Researcher: The target is a bacterial Type I restriction enzyme R protein N-terminal domain-containing protein: MSEPFRTRTDGGRTLVHDPVRRKWVALTPEEGVRQRLLADLLRLGYPVGLLAVERGVVFGGRTWRADVVAYGRDQRPLLLAECKAPGVPIDQTTFDQLARYNAVLDAPVLVVDNGAARYCCVRTASGWDFVDAVPRFGAG

The starting nanobody, numbered sequentially along its chain, is: QLQLVESGGGLVQAGGSMRLSCAASGTVTVVVMGWHRQAPGKQRELVAKIFLGSSSYDDSVKGRFTISRDNTKNTVYLQMNSLKVEDTAVYYCAAKVLSNPSRTYWGQGTQVTVSS

Structure prediction before any mutation:
């Protein structure tokens, strides 16, 4: 079992079903990373109705699209994730960009994922720290 | 691979100010930088850290200490104002890198002594 998401072929193109957007979308390398992350979030108890994909966010007079946002039951952002295609490196500029998006959303969990590596950091009373895994929904 | 070079420190009167600096050198991506301190007979404890443009502080230093980072030089600063005798400690620069974010790299420490 290699993929945790539904696929189909349509006219020679591979599509993936996105349970958050409730539609079939092109299965690009980046979309594969995103759909694996979404599957993992669902397995960790994140309600599908509290997930958003490619959400528009206004920052500095410009609109950005946040790749994945999870909300808590209080409807405040709980998790912000940035997905990259495999082979796109994760470096300091990746985290700088994520921090800028998070100035608006103020989520306590940040994730960066390029399929080869997944980094998660959480905000605690003592500030941000990396953690080994994305927290379960409702763990704090 | 990562070296932390601290500067500053020394003797200061209570009520005075002091600025510590720590430059991180190496070919690695430094993501977290901060300061810890260890008073005689005590455990090393977090003083301040900066990550993702966000600063956090131990309650005992809030309003008196300010951490900042020069993004172009991977250098972190600790401005210490209104110093108290209780701030006397060895201050350690700390950093985490992206390639191994569970590991903390430490400087050798610099003594700060606050006299009454």
């Amino acid at each position: 079992m290699s993929e945790p998401f539904r696929t189909r072929t349509d006219g020679g193109r591979t599509l993936v079903h996105d349970p958050v957007r409730r539609k079939w979308v092109a299965l690009t390398p980046e979309e594969g990373v995103r759909q694996r992350l979404l599957a993992d979030l669902l397995r960790l108890g994140y309600p599908v109705g509290l997930l958003a994909v490619e959400r528009g966010v206004v920052f500095g007079g410009r609109t950005w699209r946040a790749d994945v946002v999870a909300y808590g039951r209080d409807q405040r952002p709980l998790l912000l994730a940035e997905c990259k295609a495999p082979g796109v490196p994760i470096d300091q500029t990746t985290f700088d960009q994520l921090a800028r998006y998070n100035a608006v959303l103020d989520a306590p969990v940040l994730v960066v994922d390029n399929g080869a590596a997944r980094y998660c950091c959480v905000r605690t009373a003592s500030g941000w720290d990396f953690v080994d895994a994305v927290p379960r929904f409702g763990a704090g | 691979q990562l070296q932390l070079v601290e500067s500053g420190g020394g003797l200061v009167q209570a009520g005075g100010s002091m600025r510590l600096s720590c430059a991180a050198s190496g070919t690695v991506t430094v993501v977290v930088m901060g300061w810890h301190r260890q008073a005689p007979g005590k455990q090393r404890e977090l003083v301040a850290k900066i990550f993702l443009g966000s600063s956090s502080y131990d309650d005992s230093v809030k309003g008196r200490f300010t951490i900042s980072r020069d993004n172009t030089k991977n250098t972190v600063y600790l401005q210490m104002n209104s110093l108290k005798v209780e701030d006397t400690a060895v201050y350690y620069c700390a950093a985490k890198v992206l390639s191994n974010p569970s590991r903390t790299y430490w400087g050798q420490g610099t003594q700060v002594t606050v006299s009454s």

Modeller: Every structure and binding effect here is a computed prediction, not a measurement.

Researcher: V31I in the binder: keep or toss, binding-wise?

Modeller: Toss; predicted binding worsens. V31, in the CDR1 loop, rests against the target's F130, and with isoleucine there the complex has no reliable modelled arrangement. Isoleucine is just one carbon larger, so space may be tight, but that is only an inference.

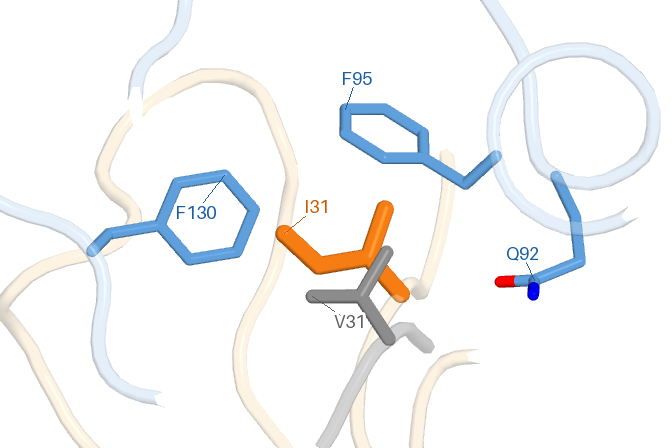
V31I, with the old side chain in gray, the new one in orange and target residues Q92, F95 and F130 in blue. Here and below, any dashes link polar atoms that lie close in one sampled model; some don't hold up in repeat predictions, and the text doesn't count them.

Researcher: Can you tell me how binding shifts, if at all, with S102R?

Modeller: It isn't predicted to shift. S102, in CDR3, has no lasting contact with the target, while arginine reaches the target's D132 and forms a salt bridge. That pairing may only just repay the cost of drawing both charges away from water. The starting sequence remains the working design.

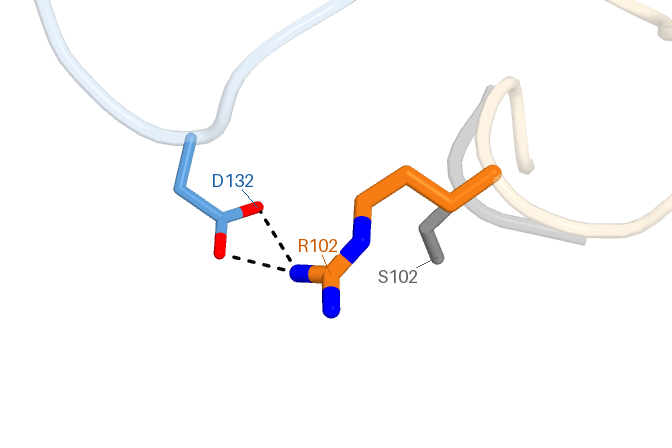
S102R beside the target's D132.

Researcher: How would F51H change the interaction with the target?

Modeller: It would be expected to weaken it. F51, in CDR2, lies against C121, W128 and F130, a hydrophobic patch on the target's strands. The histidine variant gives no trustworthy placement of the binder. Histidine keeps a ring, but a smaller, more polar one that probably suits this patch poorly.

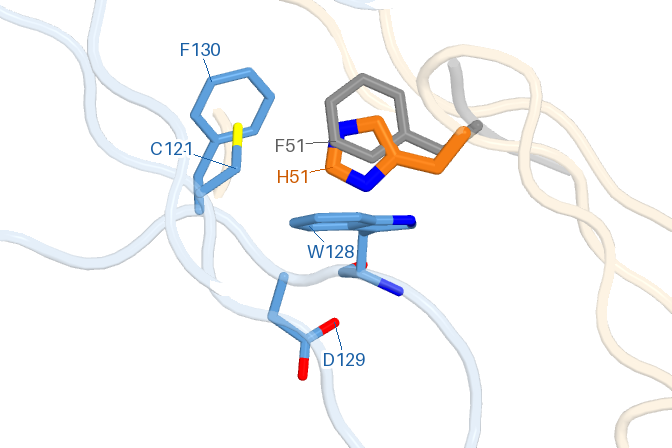
F51H with target residues C121, W128, D129 and F130.

Researcher: I'm deciding whether to order F51N. Does it bind better or worse than the working design?

Modeller: Worse; predicted binding drops. Again the binder cannot be placed with confidence, so there are no new contacts to read. Asparagine is small and polar, and together the two swaps suggest that the target's C121, W128 and F130 need a broad nonpolar partner. F51 stays.

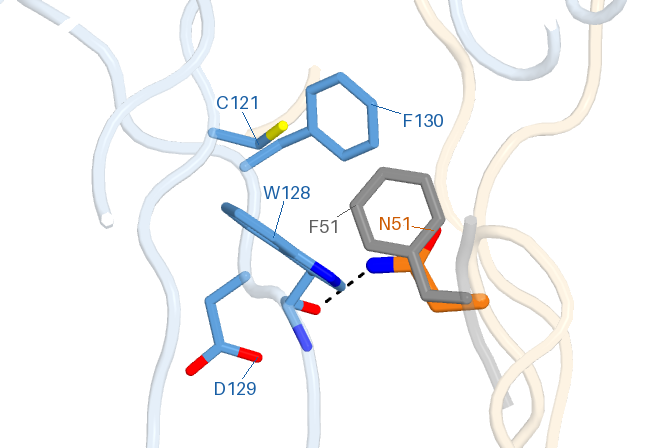
F51N with target residues C121, W128, D129 and F130.

Researcher: What does S56Y do to the strength of the complex?

Modeller: Strengthens it, in the prediction. S56, in CDR2, hydrogen-bonds to the backbone of S126 in a target loop. Tyrosine gives up that bond and leans on S126 instead, while the binder's K49 loses its contact with the target's G127. The broad ring plausibly covers enough of the loop to outweigh both losses. S56Y joins the working design.

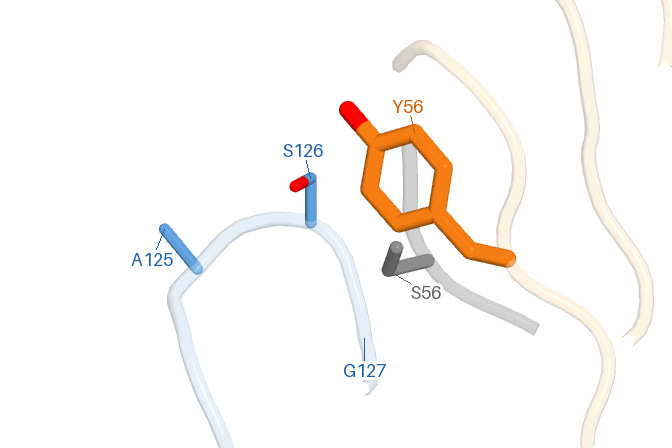
S56Y next to the target's A125, S126 and G127.

Researcher: S102R again, now alongside Y56: keep or toss?

Modeller: Either; modelled binding is about the same. Where serine has no stable partner, arginine again pairs with the target's D132, and this time it also lies against F130. Extra contacts need not bring a net gain, perhaps because pinning down a long, flexible side chain has its own cost. The working design keeps S102.

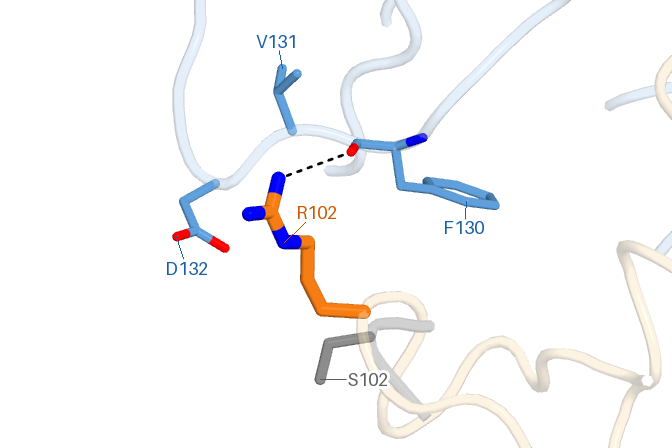
S102R with the target's F130, V131 and D132.

Researcher: Does binding shift at all with V28G?

Modeller: It doesn't shift appreciably in the prediction. Position 28 is in CDR1, but neither valine nor glycine there holds a contact with the target. Removing the side chain seems to take nothing from the interface, and the swap is not carried forward.

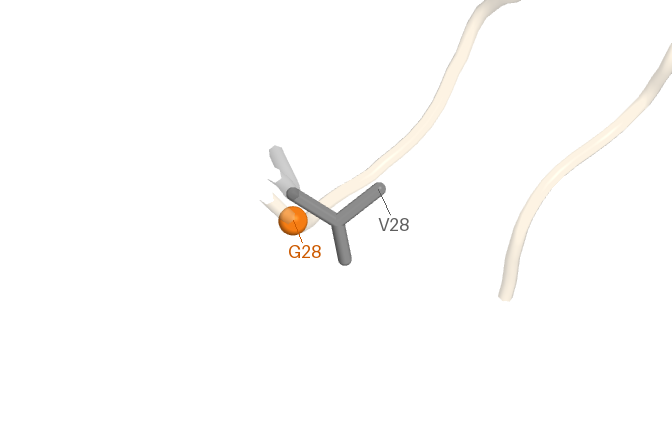
V28G, with no target residue near enough to be drawn.

Researcher: How would S99P change the interaction?

Modeller: It is predicted to strengthen it. S99, in CDR3, has no consistent target contact, and proline only grazes Y119 on a target strand. However, the binder's nearby P101 now settles against Y119 too. Proline restricts the backbone, so the benefit may come from holding CDR3 in a shape that fits. S99P enters the working design.

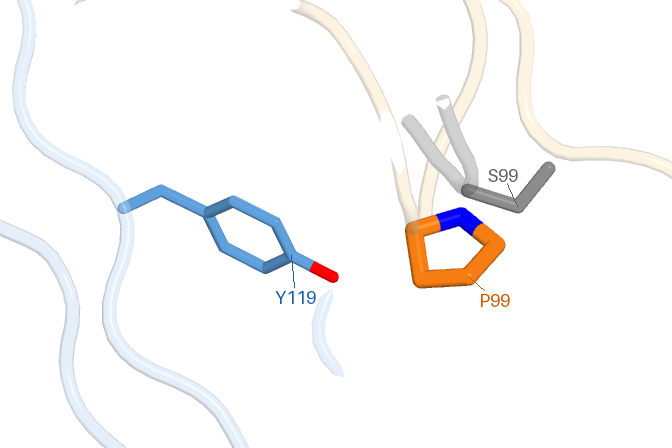
S99P near the target's Y119.

Researcher: Suppose I order Y56S, putting the serine back. Is that better or worse than the working design?

Modeller: Worse; computed binding drops. In the current design, Y56 lies across both A125 and S126 of the target. Serine recovers its hydrogen bond to the S126 backbone and touches that residue, but leaves A125 uncovered. Covering this loop appears to be worth more than the hydrogen bond.

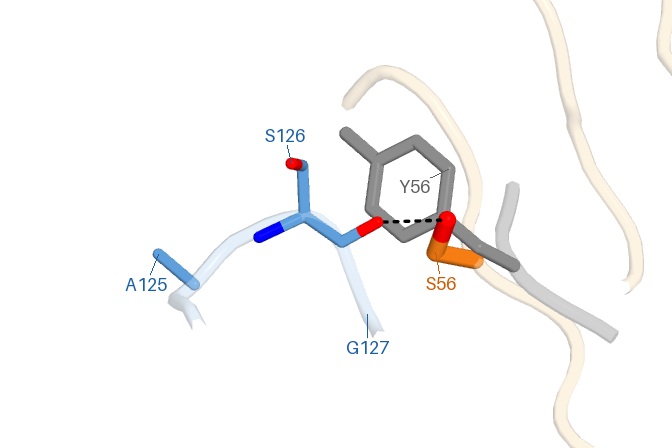
Y56S beside target residues A125, S126 and G127.

Researcher: What does L98F do to the strength of the complex?

Modeller: Weakens it, as modelled. L98, in CDR3, nestles among the target's I90, F95 and Y119. Phenylalanine keeps those partners and adds D91, and the backbone of the binder's P99 gains a hydrogen bond to Y119. Elsewhere, though, the binder's V31 comes off the target's F95, and the binder's K49 no longer presses against S126. The larger ring may nudge the whole binder out of its fit, so leucine stays.

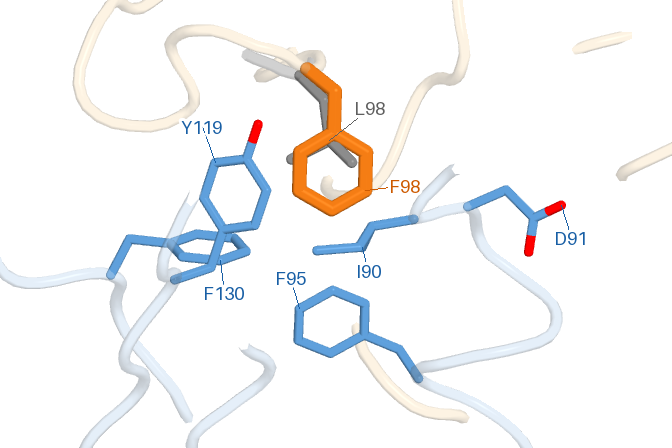
L98F among the target's I90, D91, F95, Y119 and F130.

Researcher: P101M: keep or toss, as far as binding goes?

Modeller: Toss; predicted binding worsens sharply. P101, in CDR3, sits against the target's Y119 and F130. Methionine touches the same residues, although the binder's V32 loses contact with F130. Those changes hardly explain so large a drop. Possibly proline's rigid ring shapes the loop in a way that flexible methionine cannot.

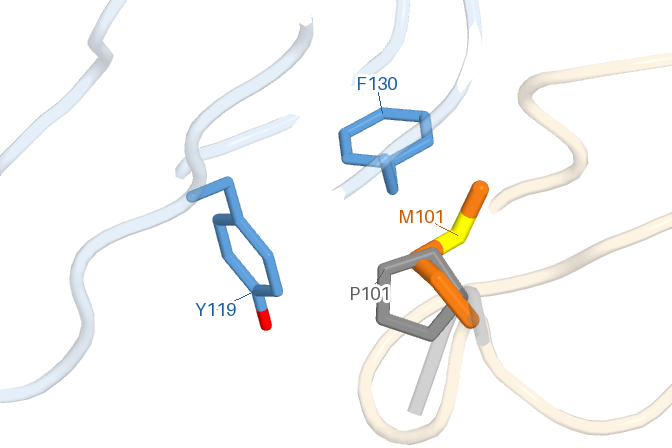
P101M with the target's Y119 and F130.

Researcher: Could you tell me which way binding shifts, if any, with Y56L?

Modeller: It shifts downward in the prediction. Leucine still meets the target's S126 but misses A125, which tyrosine reaches. The binder also loses the packing of V32 against the target's F130 and of K49 against S126. Being hydrophobic seems insufficient here; tyrosine's length and flat face probably matter.

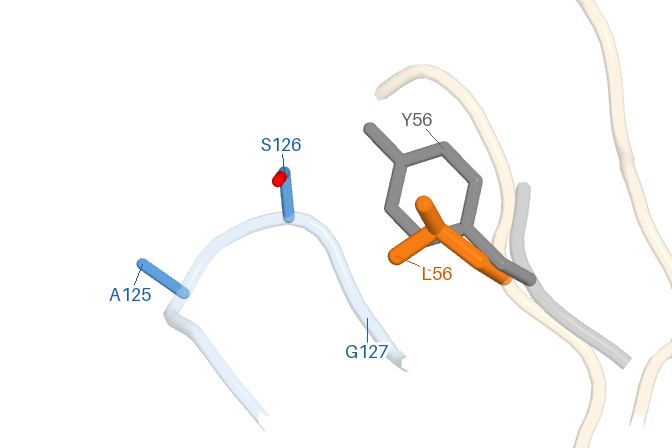
Y56L alongside the target's A125, S126 and G127.

Researcher: How would V28F alter the interaction with the target?

Modeller: It likely wouldn't, going by the prediction. Phenylalanine, like valine, finds no lasting partner on the target. With both a smaller and a larger residue making little difference, position 28 appears to lie outside the interface. The working design keeps valine.

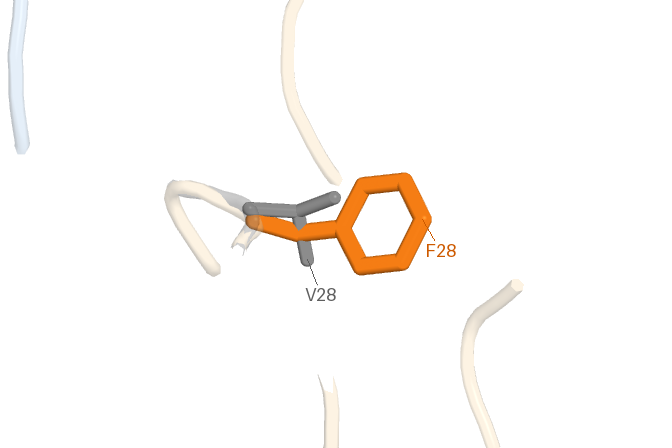
V28F, with no target residue close enough to show.

Researcher: I'm weighing an order for Y56G. Does it bind better or worse than the working design?

Modeller: Worse; binding is expected to drop. Tyrosine's contact with the target's A125 and S126 dwindles to a faint brush with S126, and the binder's K49 loses its hydrogen bond to the S126 backbone. As with serine and leucine, the likely cost is reduced coverage of the loop. Y56 stays.

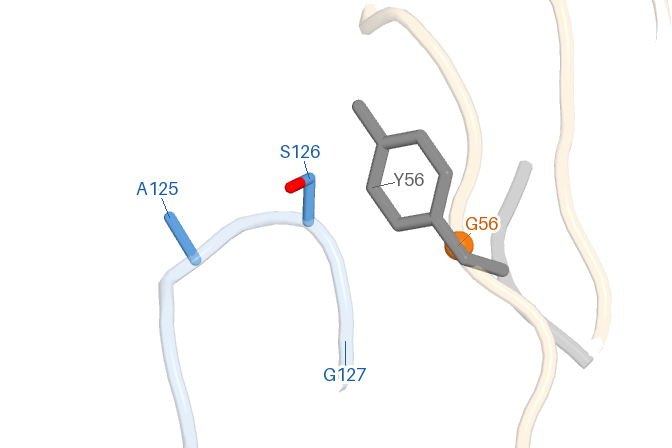
Y56G near target residues A125, S126 and G127.

Researcher: What does T29Q do to the strength of the complex?

Modeller: It is computed to strengthen it. T29, in CDR1, rests on the target's D91. The longer glutamine keeps that contact and hydrogen-bonds to the backbone of Q92, in a target helix. The binder's L52 also gains contact with the target's L110 and C121, and the binder's L98 with D91. The new bond may help seat those leucines more snugly. This step adds T29Q to the working design.

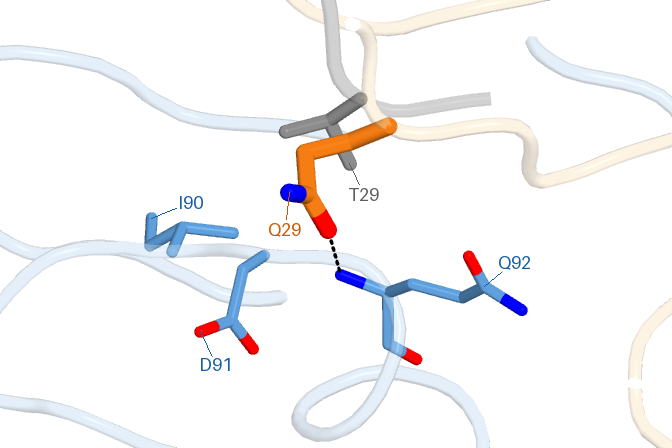
T29Q with the target's I90, D91 and Q92.

Researcher: And S55T: keep or toss?

Modeller: Either; predicted binding is essentially unaffected. Although it sits beside Y56 in CDR2, position 55 makes no sustained target contact as serine or threonine, so the added methyl group apparently has nothing to meet. Serine is retained.

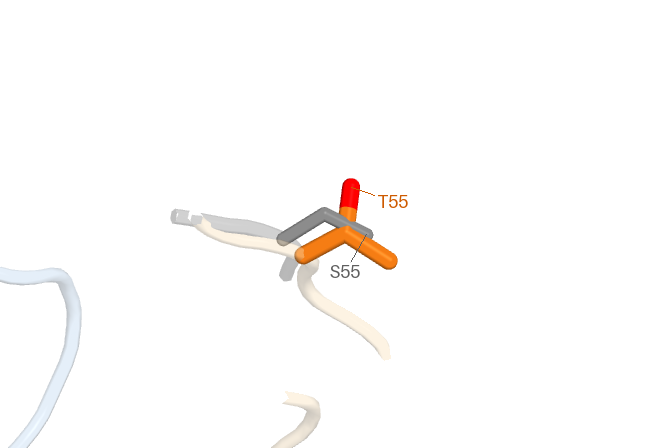
S55T, with no target residue within drawing distance.

Researcher: Which design comes out best overall?

Modeller: The one carrying T29Q, S56Y and S99P. It is predicted to bind far better than the starting nanobody, and its interface is modelled with confidence. Its sequence is: QLQLVESGGGLVQAGGSMRLSCAASGTVQVVVMGWHRQAPGKQRELVAKIFLGSSYYDDSVKGRFTISRDNTKNTVYLQMNSLKVEDTAVYYCAAKVLPNPSRTYWGQGTQVTVSS

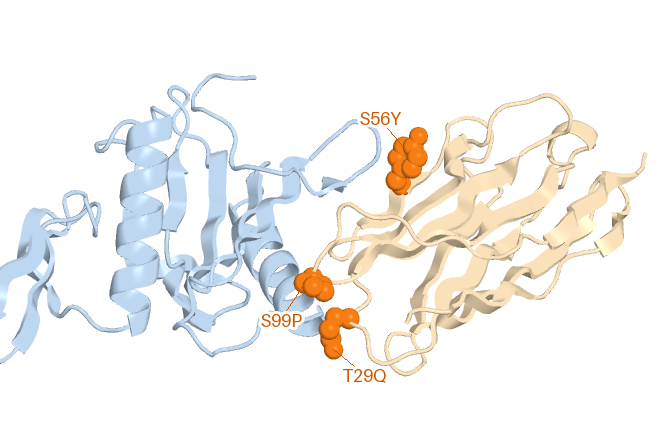
The whole final complex, with the target in pale blue, the binder in pale orange and the side chains changed by T29Q, S56Y and S99P as orange spheres.

Researcher: So what does this target want from a binder?

Modeller: The predictions favor a closely fitted nonpolar center. The binder's aromatic F51 covers the target's C121, W128 and F130, while the binder's L52 spans helix residues F95 and A99 and strand residues L110, C121 and W128. The binder's compact V31 and V32 meet F130, and leucine at 98 fits among the target's I90, D91, F95 and Y119.

Around that center, they favor tyrosine at binder position 56 to cover the target's A125 and S126, and glutamine at 29 to reach the backbone of the target's Q92. Prolines at binder positions 99 and 101 probably steady CDR3 against the target's Y119, to which the P99 backbone hydrogen-bonds in the final design. The binder's K49 supplies a positive charge for the target's D129 and hydrogen bonds to the backbone of S126 and W128. No step varies V32, K49 or L52, so their roles rest on modelled contacts alone.

The predictions argue against polar replacements at binder position 51, extra bulk at 31 or 98, smaller residues at 56 and especially trading the proline at 101 for methionine. They show little to gain from the swaps at 28 and 55, or from a salt bridge between position 102 and the target's D132.